Designing a minibinder against a bacterial glutathione peroxidase

The target was a glutathione peroxidase from a Gammaproteobacteria bacterium, a member of an enzyme family that reduces peroxides. The binding site lay mostly on its loops, with a helical patch along one side. The binder was a 63-residue miniprotein.

Target sequence: MEPNIYSINFQDSKEAEKNLEEYKGKYILIVNVASKCGLTPQYKGLKQIQDSYEKDLQVIGFPCNQFMGQEPGTDEEIQTFCKTKYDVNFPVMKKIEVNGSNTHPLYEYLKSEKTGILTEAIKWNFTKFLVDRDGNVIKRYSPQTEPSEIEEELKDIIE

Starting binder sequence: QDYLDEFTDEEYIRMIRYMAEMIRERFERGGEDFWTREEFRFFLKDFIRLMRAYLEKLLRRLQ

Computed backbone of the complex, before any changes:
């Protein structure tokens, strides 16, 4: 069992081992993403959040192909897509699973009763989790919650 | 895997309202200036799937 969110390992798109330790002291917005989804234009608003809060918050994307096969590409193809189509300015990690028997440990943690907020399966692409500066998961946002709505809330949370 | 069957009525309604609003915004903002043609295609595919799933759920209740 992982003792906290910062110790949970995951891989970047080149399979280098990473964790959230380097972002300790910042808010973290964790999002499962896809390139061929009706909600993929939300990358624009996620970039805006990163631009608005580069000192206080880090956006991190985790590609996932589990919702209607909408992220079928390789990790390299996903990186090219993010850069060329949306000029994404935040890390997009190696593709993972967020539901089922092969759920990545990070998403097991985000969904666990230990966070106090969240017990449900991930329902779709672009589900968001807000982590505070101490590593506590404090909010879960539905796929239809636009990044601009989150940015408005962040004014009250961060500022 | 098809997670639409796990949506509650409220989740369907909220997503449908959201997607309908996005169609309205695209119409009002000149089409491709708001979303590219390919972005709109993916959006319409997902909207059709969502609507179909919800309408089928409602029909099953009437049986």
């Amino acid at each position: 069992m992982e003792p906290n969110i910062y110790s949970i390992n995951f891989q970047d798109s080149k399979e280098a081992e990473k964790n959230l330790e380097e972002y300790k002291g910042k808010y973290i917005l964790i999002v499962n993403v896809a390139s061929k989804c009706g909600l993929t234009p939300q990358y624009k608003g996620l970039k805006q959040i990163q631009d608005s809060y580069e000192k206080d918050l880090q956006v991190i994307g985790f590609p996932c192909n589990q919702f209607m096969g909408q992220e079928p590409g390789t990790d390299e193809e996903i990186q090219t897509f993010c850069k060329t189509k949306y000029d994404v300015n935040f890390p997009v990690m190696k593709k993972i699973e967020v539901n089922g028997s092969n759920t990545h440990p990070l998403y097991e943690y985000l969904k666990s009763e230990k966070t106090g907020i969240l017990t449900e399966a991930i329902k779709w692409n672009f589900t968001k989790f807000l982590v505070d500066r101490d590593g506590n998961v404090i909010k879960r946002y539905s796929p239809q919650t636009e990044p601009s709505e989150i940015e408005e809330e962040l004014k009250d949370i961060i500022e | 895997q098809d997670y639409l069957d796990e949506f509650t009525d409220e989740e369907y309604i909220r997503m449908i309202r959201y997607m309908a609003e996005m169609i309205r915004e695209r119409f009002e903002r000149g089409g491709e200036d708001f979303w590219t043609r390919e972005e709109f295609r993916f959006f319409l595919k997902d909207f059709i799937r969502l609507m179909r799933a919800y309408l089928e759920k409602l029909l099953r209740r009437l049986q």

Every structure and binding effect described here came from prediction, and none from measurement.

At the start, the binder's N-terminal loop lay against target Phe67, Met68, Asn99, Lys123 and Trp124. Its first helix reached target Leu39, Gln42, Pro143, Gln144 and Glu146. The connecting loop and second helix covered target Lys36, Gly38, Pro41, Lys44, Gln70 and Tyr86. Each mutant was made from the best design so far and compared with it.

1. Lys45→Arg, in the binder's second helix, was favored by the calculation. The lysine had made no lasting contact with the target, whereas the arginine hydrogen-bonded to the backbone of target Lys36. Its longer reach and broad hydrogen-donating tip probably made that possible. This mutant became the best design so far.

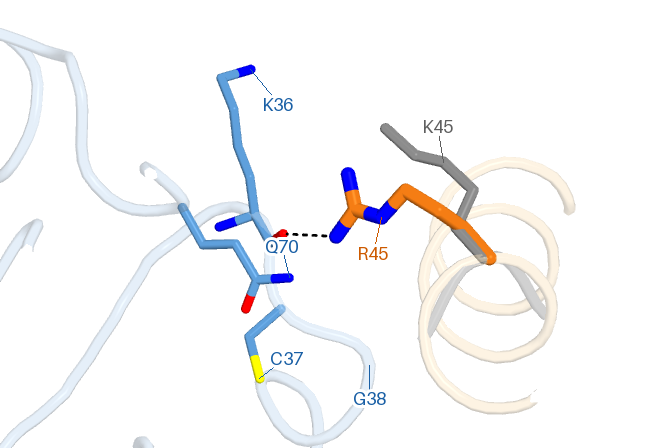
Lys45→Arg is shown with target Lys36, Cys37, Gly38 and Gln70, with the old side chain gray, the new one orange and target residues blue. Each close-up shows one of several predicted models, with close polar atoms joined by dashes; a bond that most other predictions lack is treated as absent in the text.

2. Tyr3→Lys, Leu4→Val and Glu39→Met together were computed to be strongly unfavorable. In the binder's N-terminal loop, Lys3 lost the tyrosine's packing against target Gln66, Phe67 and Asn99, and Val4 touched target Met68 instead of Trp124. In the second helix, Met39 lay against target Thr40, Phe81 and Tyr86, but could not supply the glutamate's salt bridge to Lys44 or hydrogen bond to Tyr86. Any of these changes could have contributed.

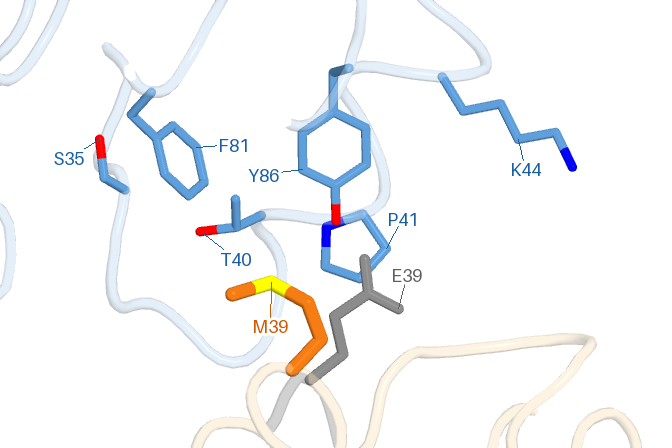
Glu39→Met is shown with target Ser35, Thr40, Pro41, Lys44, Phe81 and Tyr86.

3. The calculation heavily disfavored Tyr18→Asn with Glu39→Val, and gave no reliable binding arrangement. Tyr18, in the binder's first helix, had rested against target Leu39, Gln144 and Glu146 and hydrogen-bonded to Gln42 and Glu146. Asparagine is much shorter and valine is uncharged, so both helices may have lost an anchor.

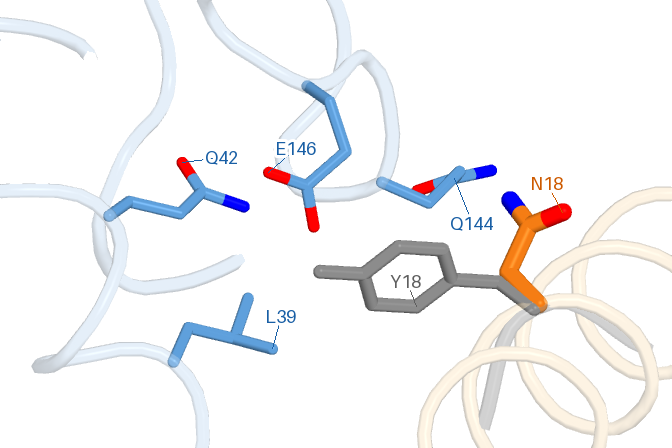
Tyr18→Asn, overlaid on the earlier design's pose, is shown with target Leu39, Gln42, Gln144 and Glu146.

4. Tyr3→His, Glu39→Asn and Phe42→Trp were computed to be very unfavorable as a set. The binder could not be placed with confidence, leaving the new contacts unknown. The substitutions shrank the ring beside target Phe67, removed the charge facing target Lys44 and enlarged the second-helix ring beside target Lys36.

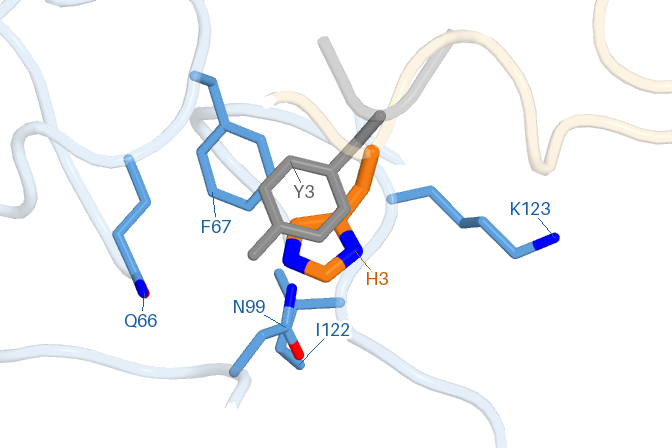
Tyr3→His is shown with target Gln66, Phe67, Asn99, Ile122 and Lys123.

5. A mutant carrying Glu11→Phe, Glu39→Gln and Arg45→Gln was strongly disfavored by the calculation. Phe11, in the binder's first helix, escaped the like charge of target Glu120 and packed against Lys123, Pro143 and Gln144, but gave up the salt bridge to Lys123. Gln39 kept the hydrogen bond to target Tyr86 without the bridge to Lys44, and Gln45 no longer held target Lys36. The new packing apparently could not repay these polar losses.

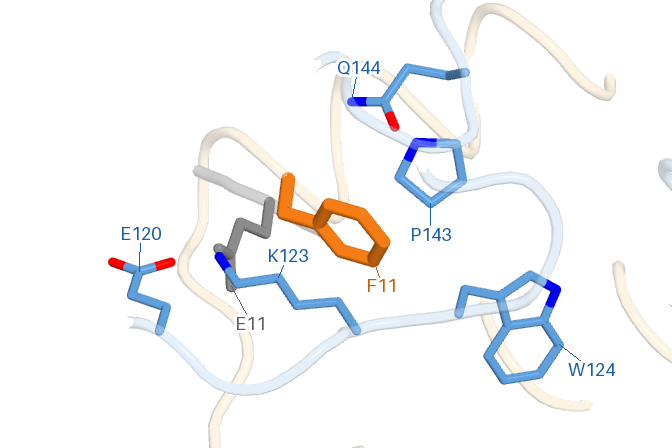
Glu11→Phe is shown with target Glu120, Lys123, Trp124, Pro143 and Gln144.

6. Glu39→Trp, made alone, was computed to be unfavorable. The tryptophan lay against target Gly38 and Pro41 and hydrogen-bonded to the Gly38 backbone, but the links to Lys44 and Tyr86 disappeared. Binder Trp35 also left target Pro41. With the earlier uncharged replacements, this suggested that position 39 benefited from a carboxylate, which can pair with a lysine and accept a hydrogen bond at once.

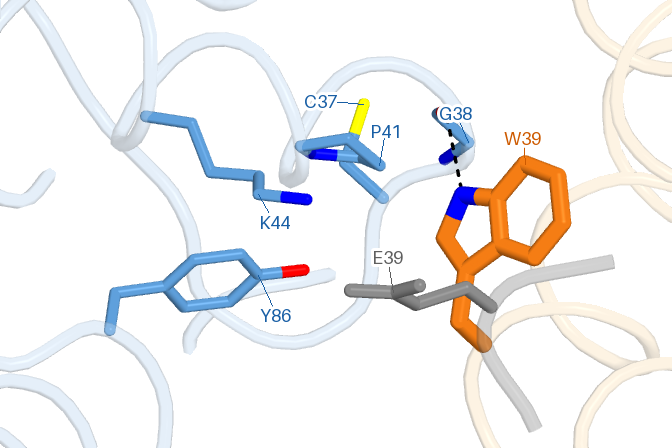
Glu39→Trp is shown with target Cys37, Gly38, Pro41, Lys44 and Tyr86.

7. Glu11→Lys, Tyr18→Phe and Phe43→Ile were disfavored by a wide margin, and the calculation found no dependable pose. Binder Lys11 would have faced a like charge in target Lys123, and Phe18 lacked the hydroxyl for hydrogen bonding to target Gln42 and Glu146. Ile43 replaced a flat second-helix ring that had covered target Gly38. Each was a plausible cause.

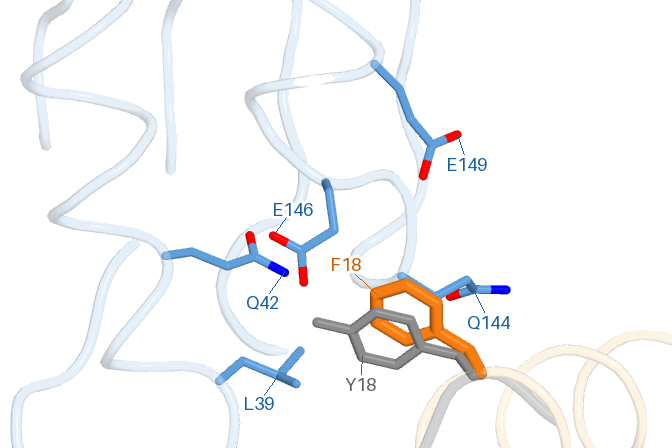
Tyr18→Phe, overlaid on the earlier design's pose, is shown with target Leu39, Gln42, Gln144, Glu146 and Glu149.

8. Arg14→Gly and Met22→Lys, both in the binder's first helix, were computed to be favorable. Position 14 only grazed the target before and after. Met22 had just reached target Glu146, and the lysine formed a salt bridge with it. Binder Asp46 and Leu50 also settled against target Trp124. The new charge pair was a likely contributor, though it was not tested alone. Both substitutions joined Arg45 in the best design so far.

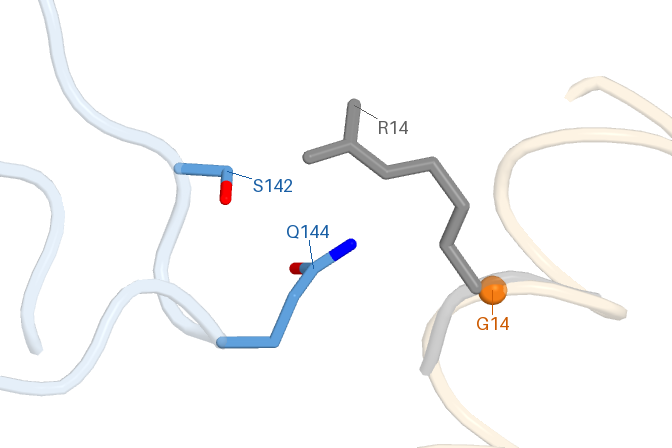
Arg14→Gly is shown with target Ser142 and Gln144.

9. The calculation sharply disfavored Leu4→Gln, Phe42→Gly and Leu50→Glu, yielding no trustworthy complex. Both binder leucines, one in the N-terminal loop and one in the second helix, had packed against target Trp124, and polar replacements probably suited that ring poorly. Glycine also removed the side chain beside target Lys36 and may have loosened the helix.

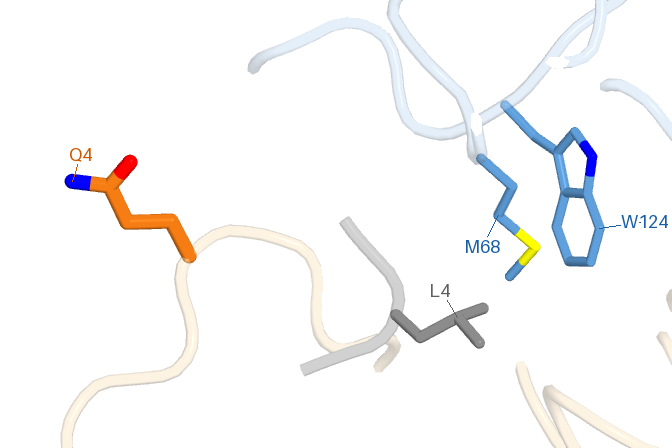
Leu4→Gln, overlaid on the earlier design's pose, is shown with target Met68 and Trp124.

10. Gln1→Met, Ile16→Leu and Phe42→Asn were together favored by the calculation. The binder's first residue exchanged a backbone hydrogen bond with target Met68 for a glancing touch on Gln66. Position 16, in the first helix, stayed off the target, and Asn42 only brushed target Lys36, Cys37 and Gly38. Binder Met15 gained contact with target Trp124 while Phe7 lost it. These contacts did not clearly explain the gain. All three substitutions were carried into the best design so far.

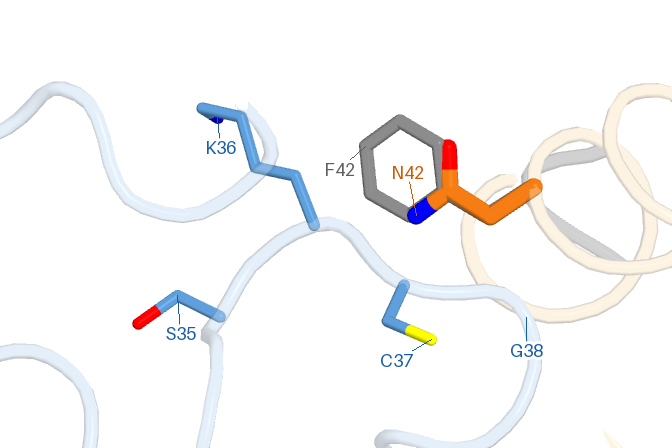
Phe42→Asn is shown with target Ser35, Lys36, Cys37 and Gly38.

11. Met15→Arg, in the binder's first helix, was computed to be strongly unfavorable. The methionine had fitted against target Trp124, Pro143 and Gln144, whereas the arginine kept only Trp124. Binder Asp46 and Leu50 lost their contact with that tryptophan as well. A long, charged side chain apparently fitted this largely nonpolar spot badly and disturbed the packing around it.

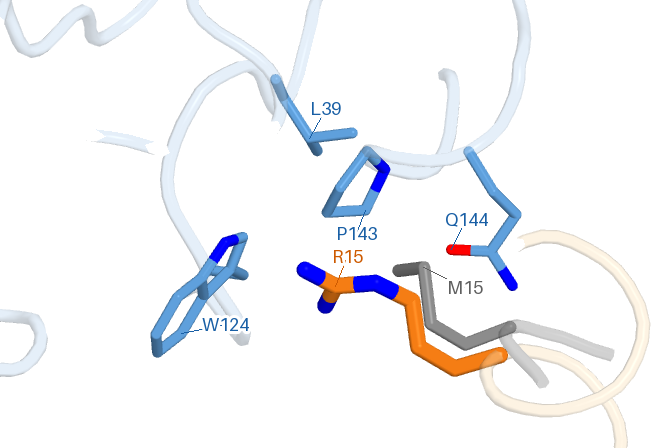
Met15→Arg is shown with target Leu39, Trp124, Pro143 and Gln144.

12. Glu6→Leu with Trp35→Met was disfavored by the calculation. In the binder's N-terminal loop, Leu6 improved on the glutamate's faint contact with target Lys123, adding packing and a backbone hydrogen bond. In the connecting loop, however, Met35 lost the tryptophan's hold on target Pro41. Aromatic rings stack well on proline, so that loss may have outweighed the gain.

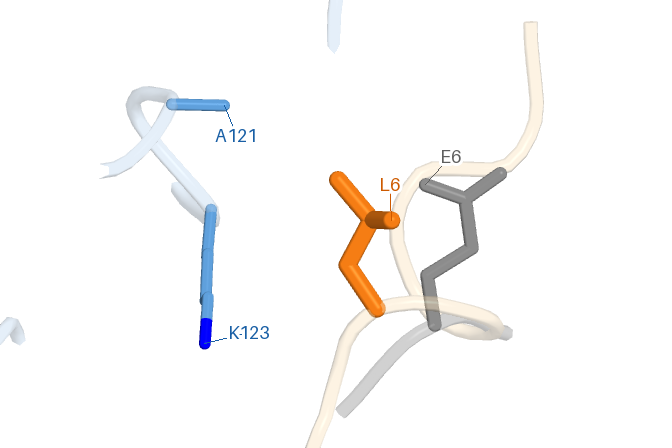
Glu6→Leu is shown with target Ala121 and Lys123.

13. Trp35→Lys alone was computed to be unfavorable. The lysine left target Pro41 and only skimmed the like-charged Lys44. Binder Phe34 took up contact with the proline, and binder Asp33 and Glu38 made new polar links, but Glu39 lost its salt bridge and Met15 and Asp46 left target Trp124. The tryptophan thus seemed to help position the binder beyond its own contact.

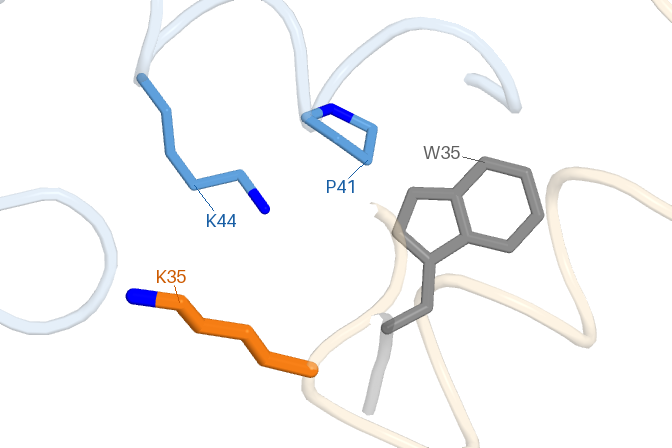
Trp35→Lys is shown with target Pro41 and Lys44.

14. The calculation disfavored the combination of Tyr3→Glu, Phe43→Met and Leu50→Arg. Binder Glu3 kept target Phe67, reached Trp124 and hydrogen-bonded to the Met68 backbone, but gave up Asn99, Ala121 and Lys123. Met43 and Arg50 retained their predecessors' partners, target Gly38 and Trp124, while binder Met15 and Asp46 lost Trp124. No single substitution could be held responsible.

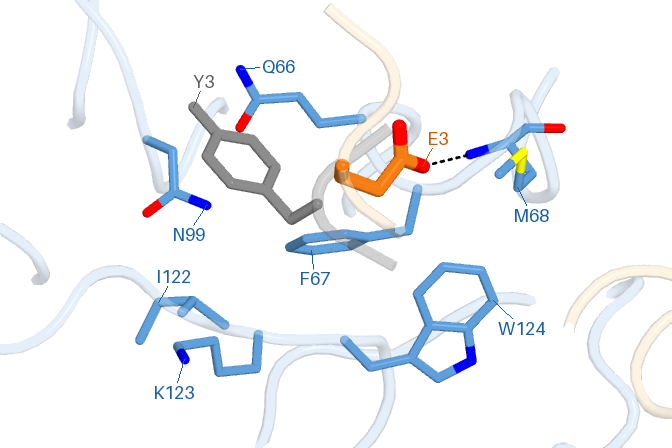
Tyr3→Glu is shown with target Gln66, Phe67, Met68, Asn99, Ile122, Lys123 and Trp124.

15. Tyr3→Trp, by itself, was computed to be unfavorable. The larger ring kept target Phe67 and Lys123 but traded Asn99 and Ala121 for Met68 and Trp124. Farther away, binder Tyr18 lost its packing on target Leu39. Being aromatic was evidently not enough, and tyrosine's shape may have suited this spot better than any replacement tried.

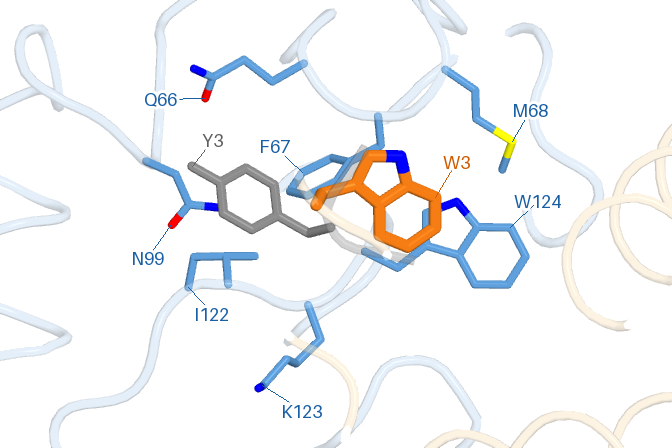
Tyr3→Trp is shown with target Gln66, Phe67, Met68, Asn99, Ile122, Lys123 and Trp124.

16. Phe7→His, Glu11→Thr and Arg49→Lys were heavily disfavored by the calculation. Binder His7 still lay against target Lys123 and added a hydrogen bond to its backbone, while Lys49, in the second helix, still touched target Met68. Thr11 reduced the salt bridge with Lys123 to a hydrogen bond. That was the most visible loss, although position 11 was never changed alone.

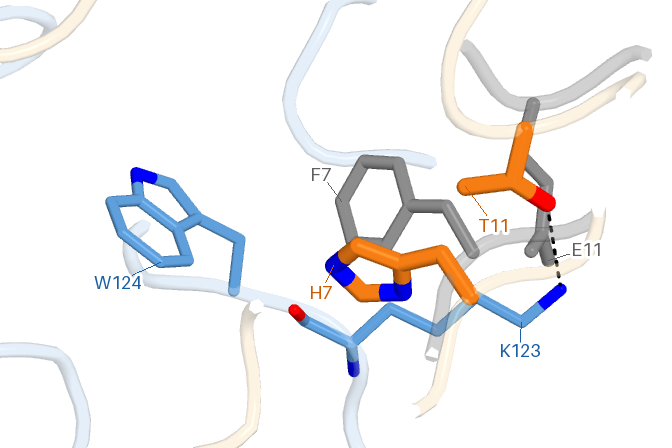
Phe7→His and Glu11→Thr are shown with target Lys123 and Trp124.

17. Trp35→Met and Thr36→Ser, neighbors in the binder's connecting loop, were computed to be unfavorable. Position 36 had no persistent target contact with either side chain, and Met35 again failed to cover target Pro41. Binder Asp46 and Leu50 left target Trp124, although Phe7 regained it. The missing ring on the proline was common to every position 35 mutant, making it the likelier cause.

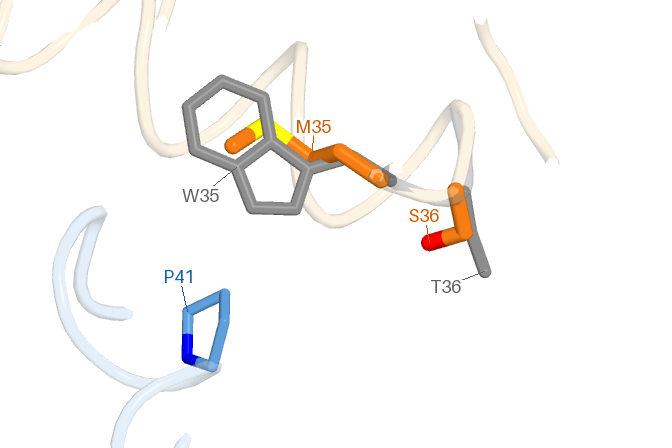
Trp35→Met and Thr36→Ser are shown with target Pro41.

18. The calculation disfavored Met19→His, Phe34→Tyr and Ile48→Ala. In the binder's connecting loop, Tyr34 gained packing on target Pro41 and a backbone hydrogen bond to Lys44. His19, in the first helix, lost a faint touch on target Trp124, and position 48, in the second, remained off the target. Meanwhile binder Glu39 lost its salt bridge, and Asp46 and Leu50 left Trp124. These indirect losses may have outweighed the local gain.

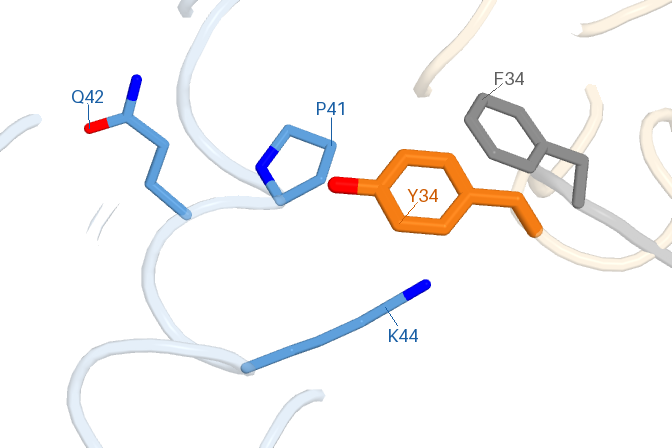
Phe34→Tyr is shown with target Pro41, Gln42 and Lys44.

The best design overall was the tenth mutant, carrying Gln1→Met, Arg14→Gly, Ile16→Leu, Met22→Lys, Phe42→Asn and Lys45→Arg. It was computed to be far more favorable than the starting binder, and its interface was predicted with confidence.

Final binder sequence: MDYLDEFTDEEYIGMLRYMAEKIRERFERGGEDFWTREEFRNFLRDFIRLMRAYLEKLLRRLQ

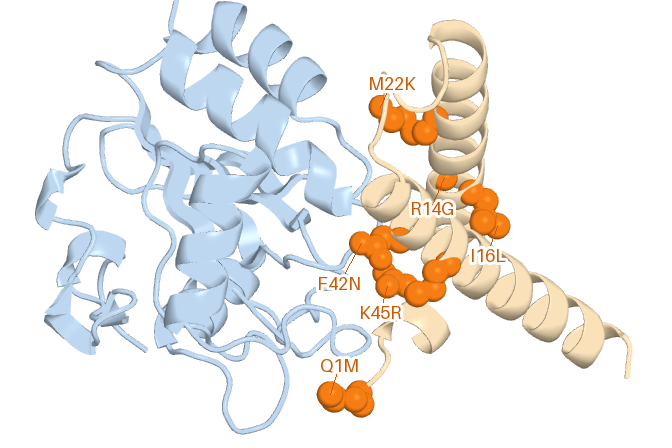
The final complex is shown with the target pale blue, the binder pale orange and the side chains that differ from the start as orange spheres.

What, then, did this target want from a binder? The predictions favored complementary charges: binder Glu39 against target Lys44 and Tyr86, Glu11 against target Lys123, and Lys22 against target Glu146. They also favored Arg45, which reached the backbone of target Lys36. Of these, only positions 39 and 45 were tested alone.

For packing, the predictions favored Tyr3 against target Phe67 and Asn99, Trp35 on target Pro41, and the flexible, nonpolar Met15 against target Trp124 and Pro143. Support was less direct for binder Leu4 and Leu50 around target Trp124, Phe43 over target Gly38, and Tyr18, whose ring and hydroxyl both engaged the area around target Glu146. Binder Asp46, which hydrogen-bonded to target Gly38 and Gln70, was never varied, and position 42 did not need a ring.

The predictions argued against neutralizing the binder's glutamates at 11 and 39, putting arginine at 15, enlarging Tyr3 or removing the ring at 35. New local contacts were often not enough when a salt bridge or the packing around target Trp124 was lost along the way.